# Reshaping a minibinder for a Xanthomonas transcriptional regulator

The starting design is a 69-residue minibinder that lays its strands and first helix against a transcriptional regulator of a viral defense system from Xanthomonas. The target sequence may cover just one domain.

Target: MGTLNLNRALRELAKQGGWAVSEATLRLMLGQTANTFRVQMKRATQAGDVQRLAPGLYQNPFLPPPAWALERLAARLRPDDFFYVSLESALSEYGRISQLPTRLTLVTTGSPYVFETPLGVIEFNRGKRSFAELQPRLTFVPERKIYVASEALALEDLNLAGRNLDLVLPEEED

Starting design: MKLNKVKYSDLPPEVKKAFGFDDPDREVLVKLIKDEGKFKAFNIRVPDTNQSLYVFIKSEEEVRKLLRQ

Structure prediction before any mutation:
Amino acid sequence: MGTLNLNRALRELAKQGGWAVSEATLRLMLGQTANTFRVQMKRATQAGDVQRLAPGLYQNPFLPPPAWALERLAARLRPDDFFYVSLESALSEYGRISQLPTRLTLVTTGSPYVFETPLGVIEFNRGKRSFAELQPRLTFVPERKIYVASEALALEDLNLAGRNLDLVLPEEED
Amino acid sequence: MKLNKVKYSDLPPEVKKAFGFDDPDREVLVKLIKDEGKFKAFNIRVPDTNQSLYVFIKSEEEVRKLLRQ
Repeated sequence: MGTLNLNRALRELAKQGGWAVSEATLRLMLGQTANTFRVQMKRATQAGDVQRLAPGLYQNPFLPPPAWALERLAARLRPDDFFYVSLESALSEYGRISQLPTRLTLVTTGSPYVFETPLGVIEFNRGKRSFAELQPRLTFVPERKIYVASEALALEDLNLAGRNLDLVLPEEED
Repeated sequence: MKLNKVKYSDLPPEVKKAFGFDDPDREVLVKLIKDEGKFKAFNIRVPDTNQSLYVFIKSEEEVRKLLRQ
């Protein structure tokens, strides 16, 4: 269990929809220095009172993660990069892949990286396409706050990645 | 990177729908991530809620609203 002040801050953030909360926001609410804050959060994490999602980012114990929490977490991890859902994740949504994906697969304008988080694995793959090419091939999904590749783009991305092509189901011909 | 403060009402309709707030004067932070001429990508963040999203914006009027300040 955290301190009374930490729990009050977390409950207030939960009322505002803050299921994942930043160190910066919590420190401001608590009036704490970085060192005091880090010691407090290390103890709270070790006691199981909070869970760290990433450096400087904590899961709020008073508000469960929303639907599509892993996609929302990806946006918090890469605030300066554009990305969209593609590869196995997108192909699964189209019914074009024979296995359920074990991770969230994204294509980004930034550096490739794999984040292993308590909520799941997020894989960023580097893409080199221009926005002029991407814009007509992506769909913004408001309830998920993310762009999703068209089926064709997702398949092109998977082919460029050179993996799991044997898992792709053929399109039905008319 | 340039960070702008705008009002919630300045956001494109689909972005407002994605966040789901009904306070037009709520402060929103907007950062231009990439500029390819007619296609601009923004990170849009609502500070009090720790919510953010990325969006392409191609309407010249909507871009102008987000880049003012």

All structures and binding effects described here are computed, and none has been measured.

The binder's fourth strand runs through the interface, with Tyr54 hydrogen-bonded to the target backbone around Pro79 and Phe56 to the backbone of target Tyr147. Binder Phe39 and Ala41 meet target Phe131, while binder Lys31 forms a salt bridge with target Asp80. From the helix, binder Ala18 rests against target Phe140 and Pro142.

## Glu36→Gln, Tyr54→Trp and Val55→Glu

What happens when these three binder residues change together?

The design ranks about the same, so the start is kept. The binder shifts, and Gln36 loses steady contact with the target. Trp54 gives up the tyrosine's hydrogen bonds around target Pro79 for bonds to target Asp81 and Tyr147, while Glu55 also bonds to Tyr147. Gains and losses appear to cancel.

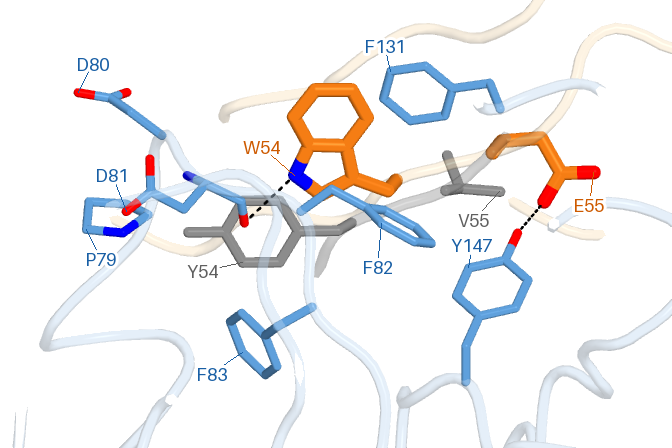
Tyr54→Trp and Val55→Glu near target Asp81, Phe82 and Tyr147, with old side chains gray, new ones orange and target residues blue. Only one of the repeated predictions is pictured each time, with dashes for its possible hydrogen bonds; the discussion ignores those that don't recur across predictions.

## Glu36→Trp

How does an aromatic ring fare on the second strand?

This swap ranks worse and is dropped. Glu36 lies against target Ser130 and Phe131 and hydrogen-bonds to the latter's backbone. With tryptophan, the binder cannot be placed reliably. The bulky ring may be unable to reproduce that bond.

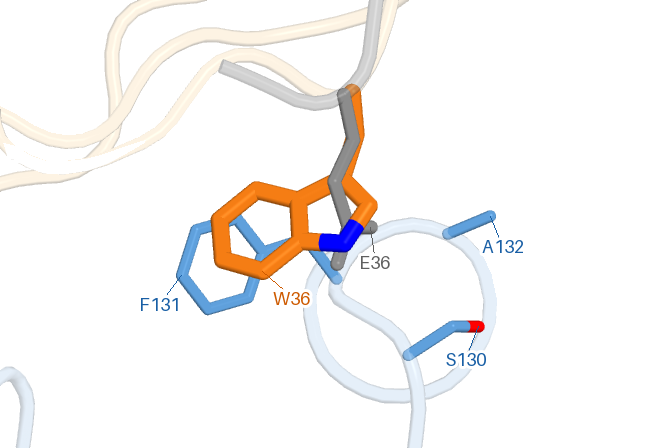
Glu36→Trp laid onto the earlier pose, beside target Ser130, Phe131 and Ala132.

## Ala18→Lys

What does lysine do in the first helix?

The calculation disfavors it, and alanine stays. Ala18 fits against target Phe140 and Pro142 while its backbone bonds to target Lys145. The variant has no dependable pose, perhaps because a long, positive side chain crowds a snug spot near another lysine.

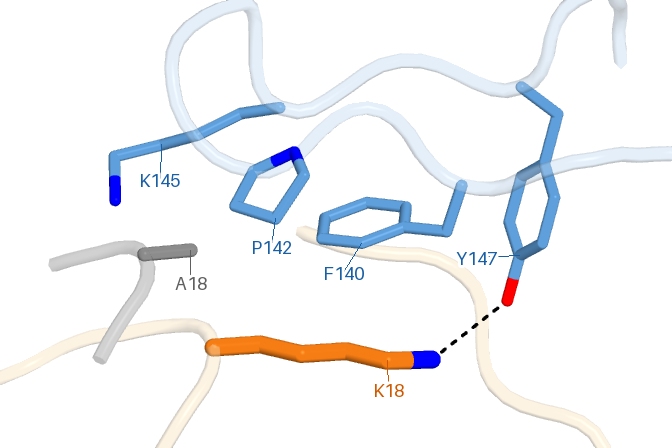
Ala18→Lys with target Phe140, Pro142 and Lys145.

## Glu36→Gln

What about glutamine at position 36 by itself?

The ranking is essentially unchanged, and the start remains the best design so far. Gln36 keeps both the contact and the hydrogen bond with target Phe131. This suggests that a polar group of the right reach matters more here than negative charge.

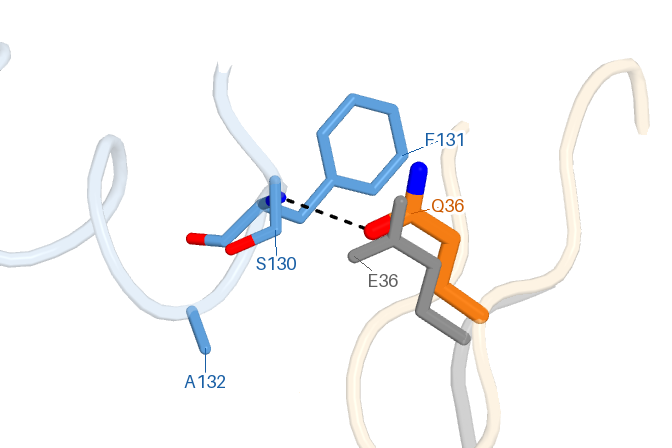
Glu36→Gln beside target Ser130 and Phe131.

## Asn43→His

What follows from histidine on the third strand?

The swap is computed to be favorable and becomes the best design so far. Asn43 only grazes target Pro79, whereas His43 hydrogen-bonds to its backbone, probably helped by the ring's longer reach. Binder Tyr54 gains bonds too, although the salt bridge from binder Lys31 to target Asp80 lapses.

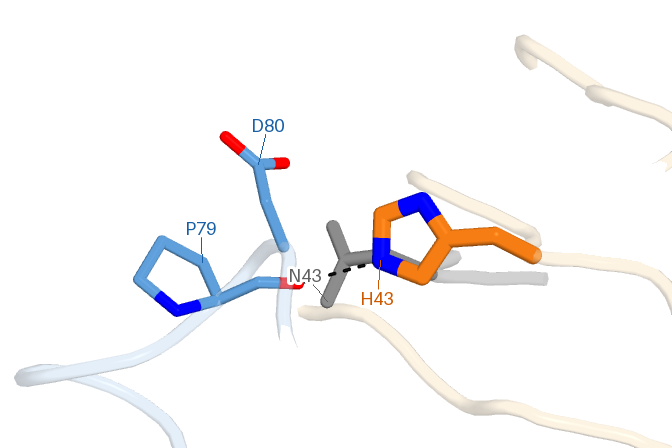
Asn43→His near target Pro79 and Asp80.

## Phe56→Ile

How does a branched side chain compare with the ring at position 56?

Isoleucine ranks better and is carried forward with His43. It keeps phenylalanine's contacts with target Phe82 and Phe131, lets go of target Gln135 and makes a backbone hydrogen bond to target Tyr147. The Lys31 salt bridge returns. A smaller residue that suits strands may let the binder settle more comfortably.

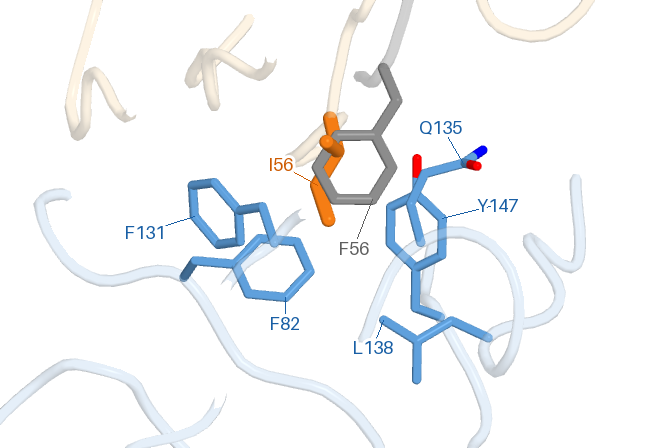
Phe56→Ile among target Phe82, Phe131, Gln135 and Tyr147.

## Phe39→Tyr, Asn50→Ser and Tyr54→Pro

Where do a tyrosine, a serine and a proline take the design?

The trio is disfavored by the calculation and set aside. Tyr39 loses phenylalanine's hold on target Phe131, Ala132 and Gln135. Ser50 moves from target Gly18 and Ala20 to Arg76, and Pro54 trades the tyrosine's hydrogen bonds for nonpolar contact with target Phe82 and Phe83. This round cannot separate their effects.

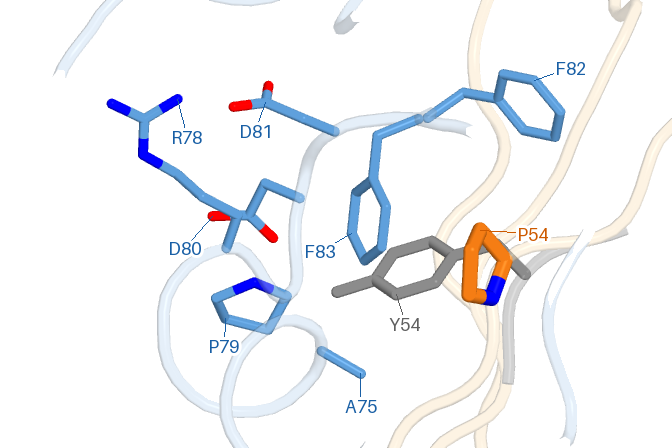
Tyr54→Pro beside target Pro79, Phe82 and Phe83.

## Ala18→Arg, Phe19→Glu and Asp48→Glu

What comes of two charges in the helix and a longer acid in the loop?

The result ranks far worse and is discarded. No trustworthy pose remains. Arg18 may crowd target Phe140 and Pro142, and Glu19 removes a ring that leaned on target Lys145. Asp48 had only brushed target Gln16, but no swap is isolated.

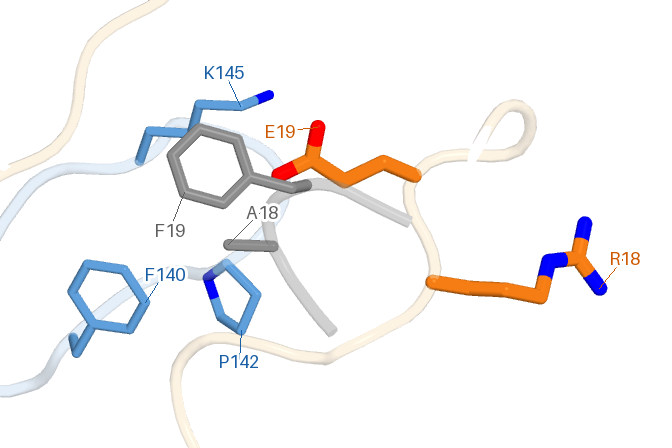
Ala18→Arg and Phe19→Glu laid onto the earlier pose, near target Phe140, Pro142 and Lys145.

## Val28→Ala, Ile33→Asn and Tyr54→Phe

What is the effect of these three strand swaps?

Together they are computed to be unfavorable, so none is kept. Position 28 has no steady target contact either way. Ile33 covers target Asp80, Asp81 and Phe82, but Asn33 scarcely reaches Asp80. Phe54 lacks the hydroxyl for the tyrosine's hydrogen bonds around target Pro79. Either loss could contribute.

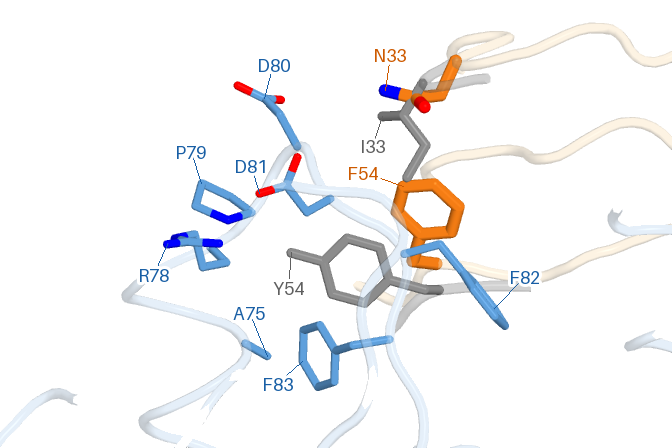
Tyr54→Phe and Ile33→Asn along the target stretch from Pro79 to Phe83.

## Ala18→Gly

And if position 18 has no side chain?

Glycine ranks worse, and alanine is retained. The backbone bond to target Lys145 survives, but contact with target Phe140 and Pro142 disappears. Since lysine also lost ground, alanine's methyl group seems well sized for this spot, and it steadies a helix better than glycine does.

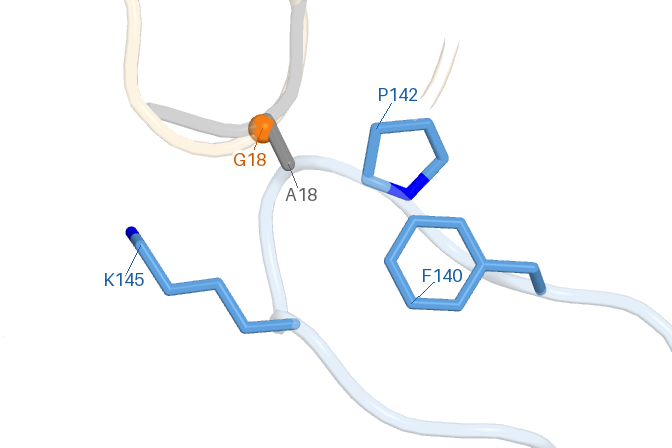
Ala18→Gly opposite target Phe140, Pro142 and Lys145.

## Lys31→Leu, Ile33→Phe and Lys34→Phe

How does a more hydrophobic second strand perform?

The calculation strongly disfavors it, and the best design so far stands. The binder's position becomes uncertain. Leu31 cannot form the salt bridge to target Asp80, while the new rings replace residues that fitted against target Asp81, Phe82, Thr109 and Phe131. Lost charge pairing and added bulk are both plausible causes.

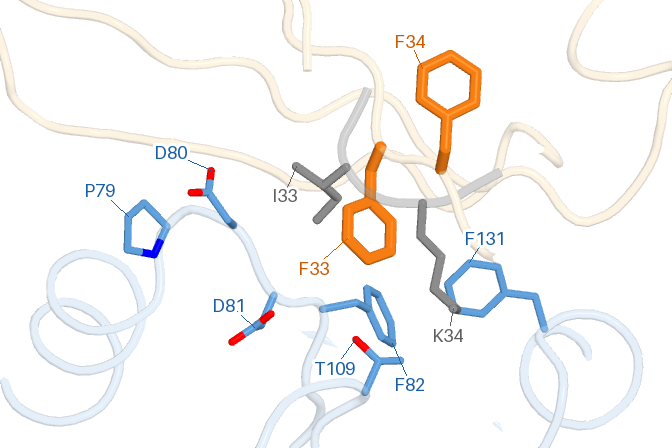
Ile33→Phe and Lys34→Phe laid onto the earlier pose, near target Asp80, Phe82, Thr109 and Phe131.

## Glu14→Met, Ala18→Lys and Glu36→Arg

What do methionine, lysine and arginine do in combination?

They rank far worse and are left behind. Glu14 had only skimmed target Phe140 and Pro142, but the other swaps alter close contacts, including the bond to target Phe131. No reliable pose emerges. Lys18 was already unfavorable alone, so the others' shares are unknown.

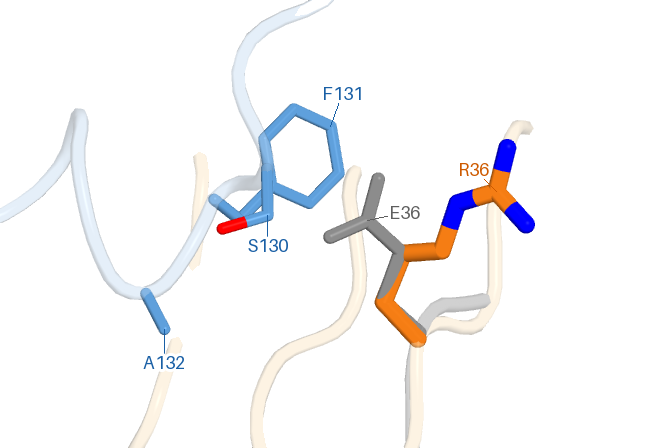
Glu36→Arg laid onto the earlier pose, beside target Ser130, Phe131 and Ala132.

## Asn50→Ser

What does this loop swap do alone?

The calculation is about neutral, so it is not adopted. Asn50 touches target Gly18 and bonds to the backbone of target Ala20, while the shorter serine bonds to the backbone of target Gly17. One polar contact apparently substitutes for another.

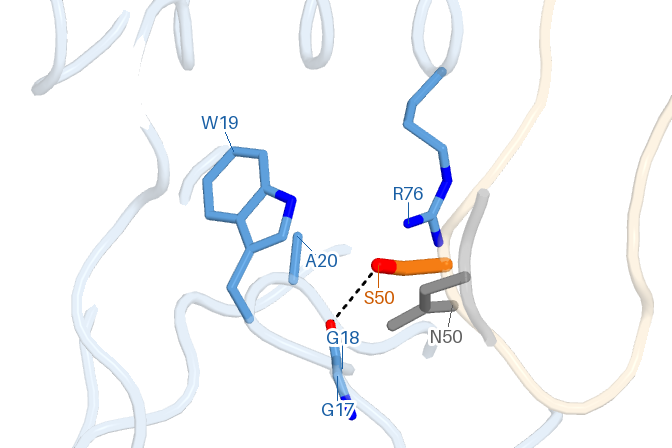
Asn50→Ser near target Gly17, Gly18 and Ala20.

## Asp48→Gly, Asn50→Ser and Tyr54→Pro

How do the serine and proline fare alongside a loop glycine?

This combination ranks far better, and all three swaps enter the best design so far. Gly48, like the aspartate, makes only glancing contact. Ser50 now nestles against target Gly18 and Trp19, bonding to the backbone of Trp19 and Ala20. Pro54 exchanges the tyrosine's hydrogen bonds for a seat on target Phe82 and Phe83, and binder Leu53 and Val55 gain contact with target Phe140 and Tyr147, respectively.

The same serine and proline ranked worse with Tyr39 and Asp48, so context matters. Glycine may free the loop to fit, tyrosine may have spoiled the earlier version, or both.

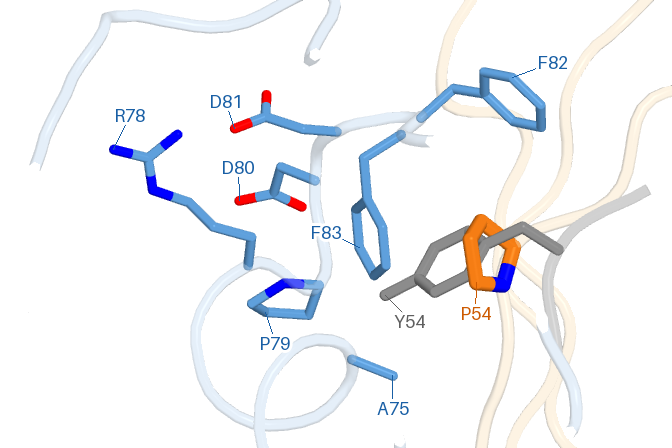
Tyr54→Pro with target Pro79, Phe82 and Phe83.

## Thr49→Ile

What happens with isoleucine between the new glycine and serine?

It is computed to be highly unfavorable, and threonine stays. Both residues touch target Gln16 only lightly, but neighboring Ser50 loses its contacts with target Gly18 and Trp19, including the Trp19 hydrogen bond. Thr49 may therefore matter mainly for the loop's shape.

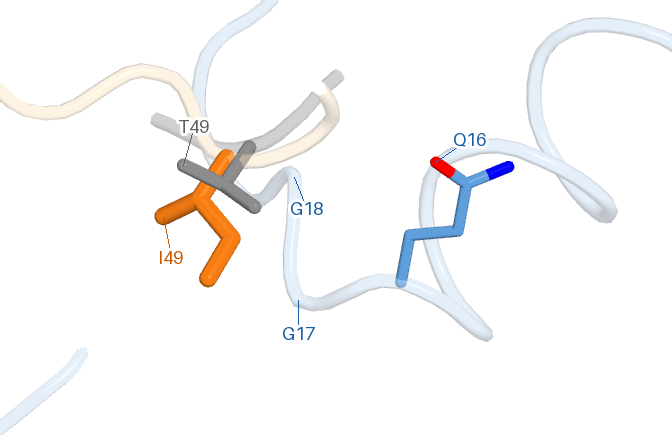
Thr49→Ile near target Gln16, Gly17 and Gly18.

## Ala18→Lys, Ser50→Asp and Val55→Phe

What results from changing helix, loop and strand at once?

The set is heavily disfavored by the calculation and goes no further. The binder has no convincing placement. Lys18 again replaces the small helix contact, Asp50 puts a charge where serine met target Trp19 and Ala20, and Phe55 adds bulk by target Tyr147. Their separate costs are unresolved.

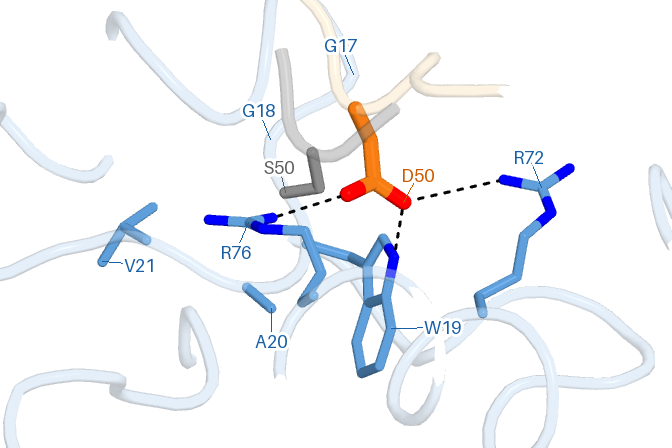
Ser50→Asp near target Gly18, Trp19, Ala20 and Arg76.

## Glu14→Met, Ile33→Val and Ile56→Leu

How does the design respond to these nonpolar replacements?

It ranks about level, so the swaps are not kept. Met14 touches target Phe140 as glutamate did. Val33 retains target Asp80 but loses Asp81 and Phe82. Leu56 preserves isoleucine's contacts and adds target Gln135. These positions seem to tolerate such changes, at least together.

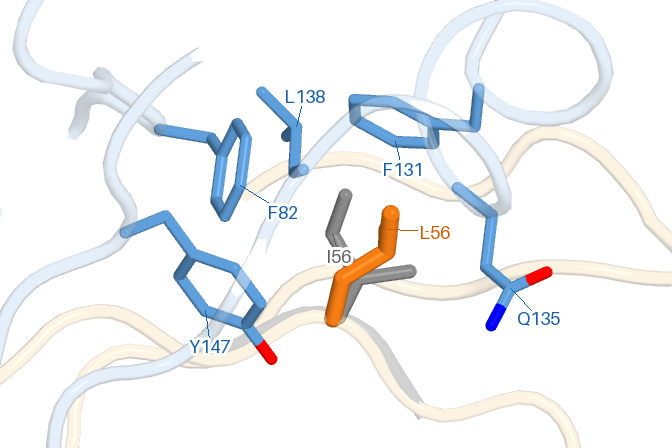
Ile56→Leu among target Phe82, Phe131, Gln135 and Tyr147.

## The final design

The best design overall carries Asn43→His, Asp48→Gly, Asn50→Ser, Tyr54→Pro and Phe56→Ile. It ranks far better than the start, and its interface is predicted with confidence.

Final design: MKLNKVKYSDLPPEVKKAFGFDDPDREVLVKLIKDEGKFKAFHIRVPGTSQSLPVIIKSEEEVRKLLRQ

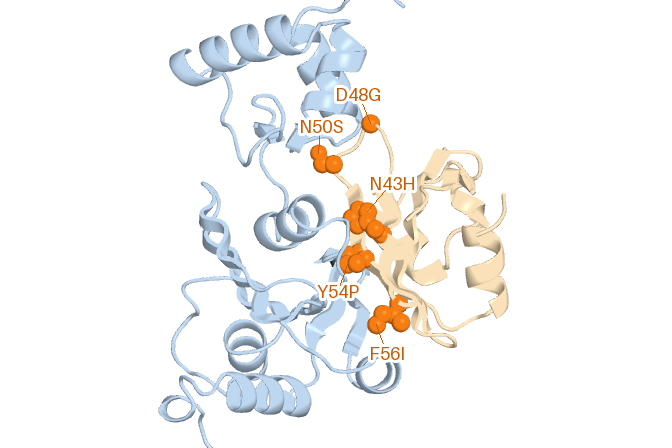
The final complex, with the target pale blue, the binder pale orange and side chains that differ from the start as orange spheres.

## What this target wants from a binder

The predictions favor nonpolar cover for the target's aromatic residues. Binder Phe39, Ala41 and Ile56 gather around target Phe131, while binder Leu53, Pro54 and Val55 meet target Phe140, Phe82, Phe83 and Tyr147. Position 56 prefers isoleucine to phenylalanine, and position 18 does best with a small alanine.

Around these, they favor polar groups that reach the target backbone: binder His43 for Pro79, Glu36 or Gln36 for Phe131, and Ser50 for Trp19 and Ala20. Binder Lys31 supplies a partner for target Asp80. Gly48, Ser50 and Pro54 are favored as a set, with Phe39 and Thr49 in place.

The predictions argue against lysine or glycine at binder position 18, tryptophan at 36, isoleucine at 49, and making positions 31, 33 and 34 bulky and hydrophobic all at once.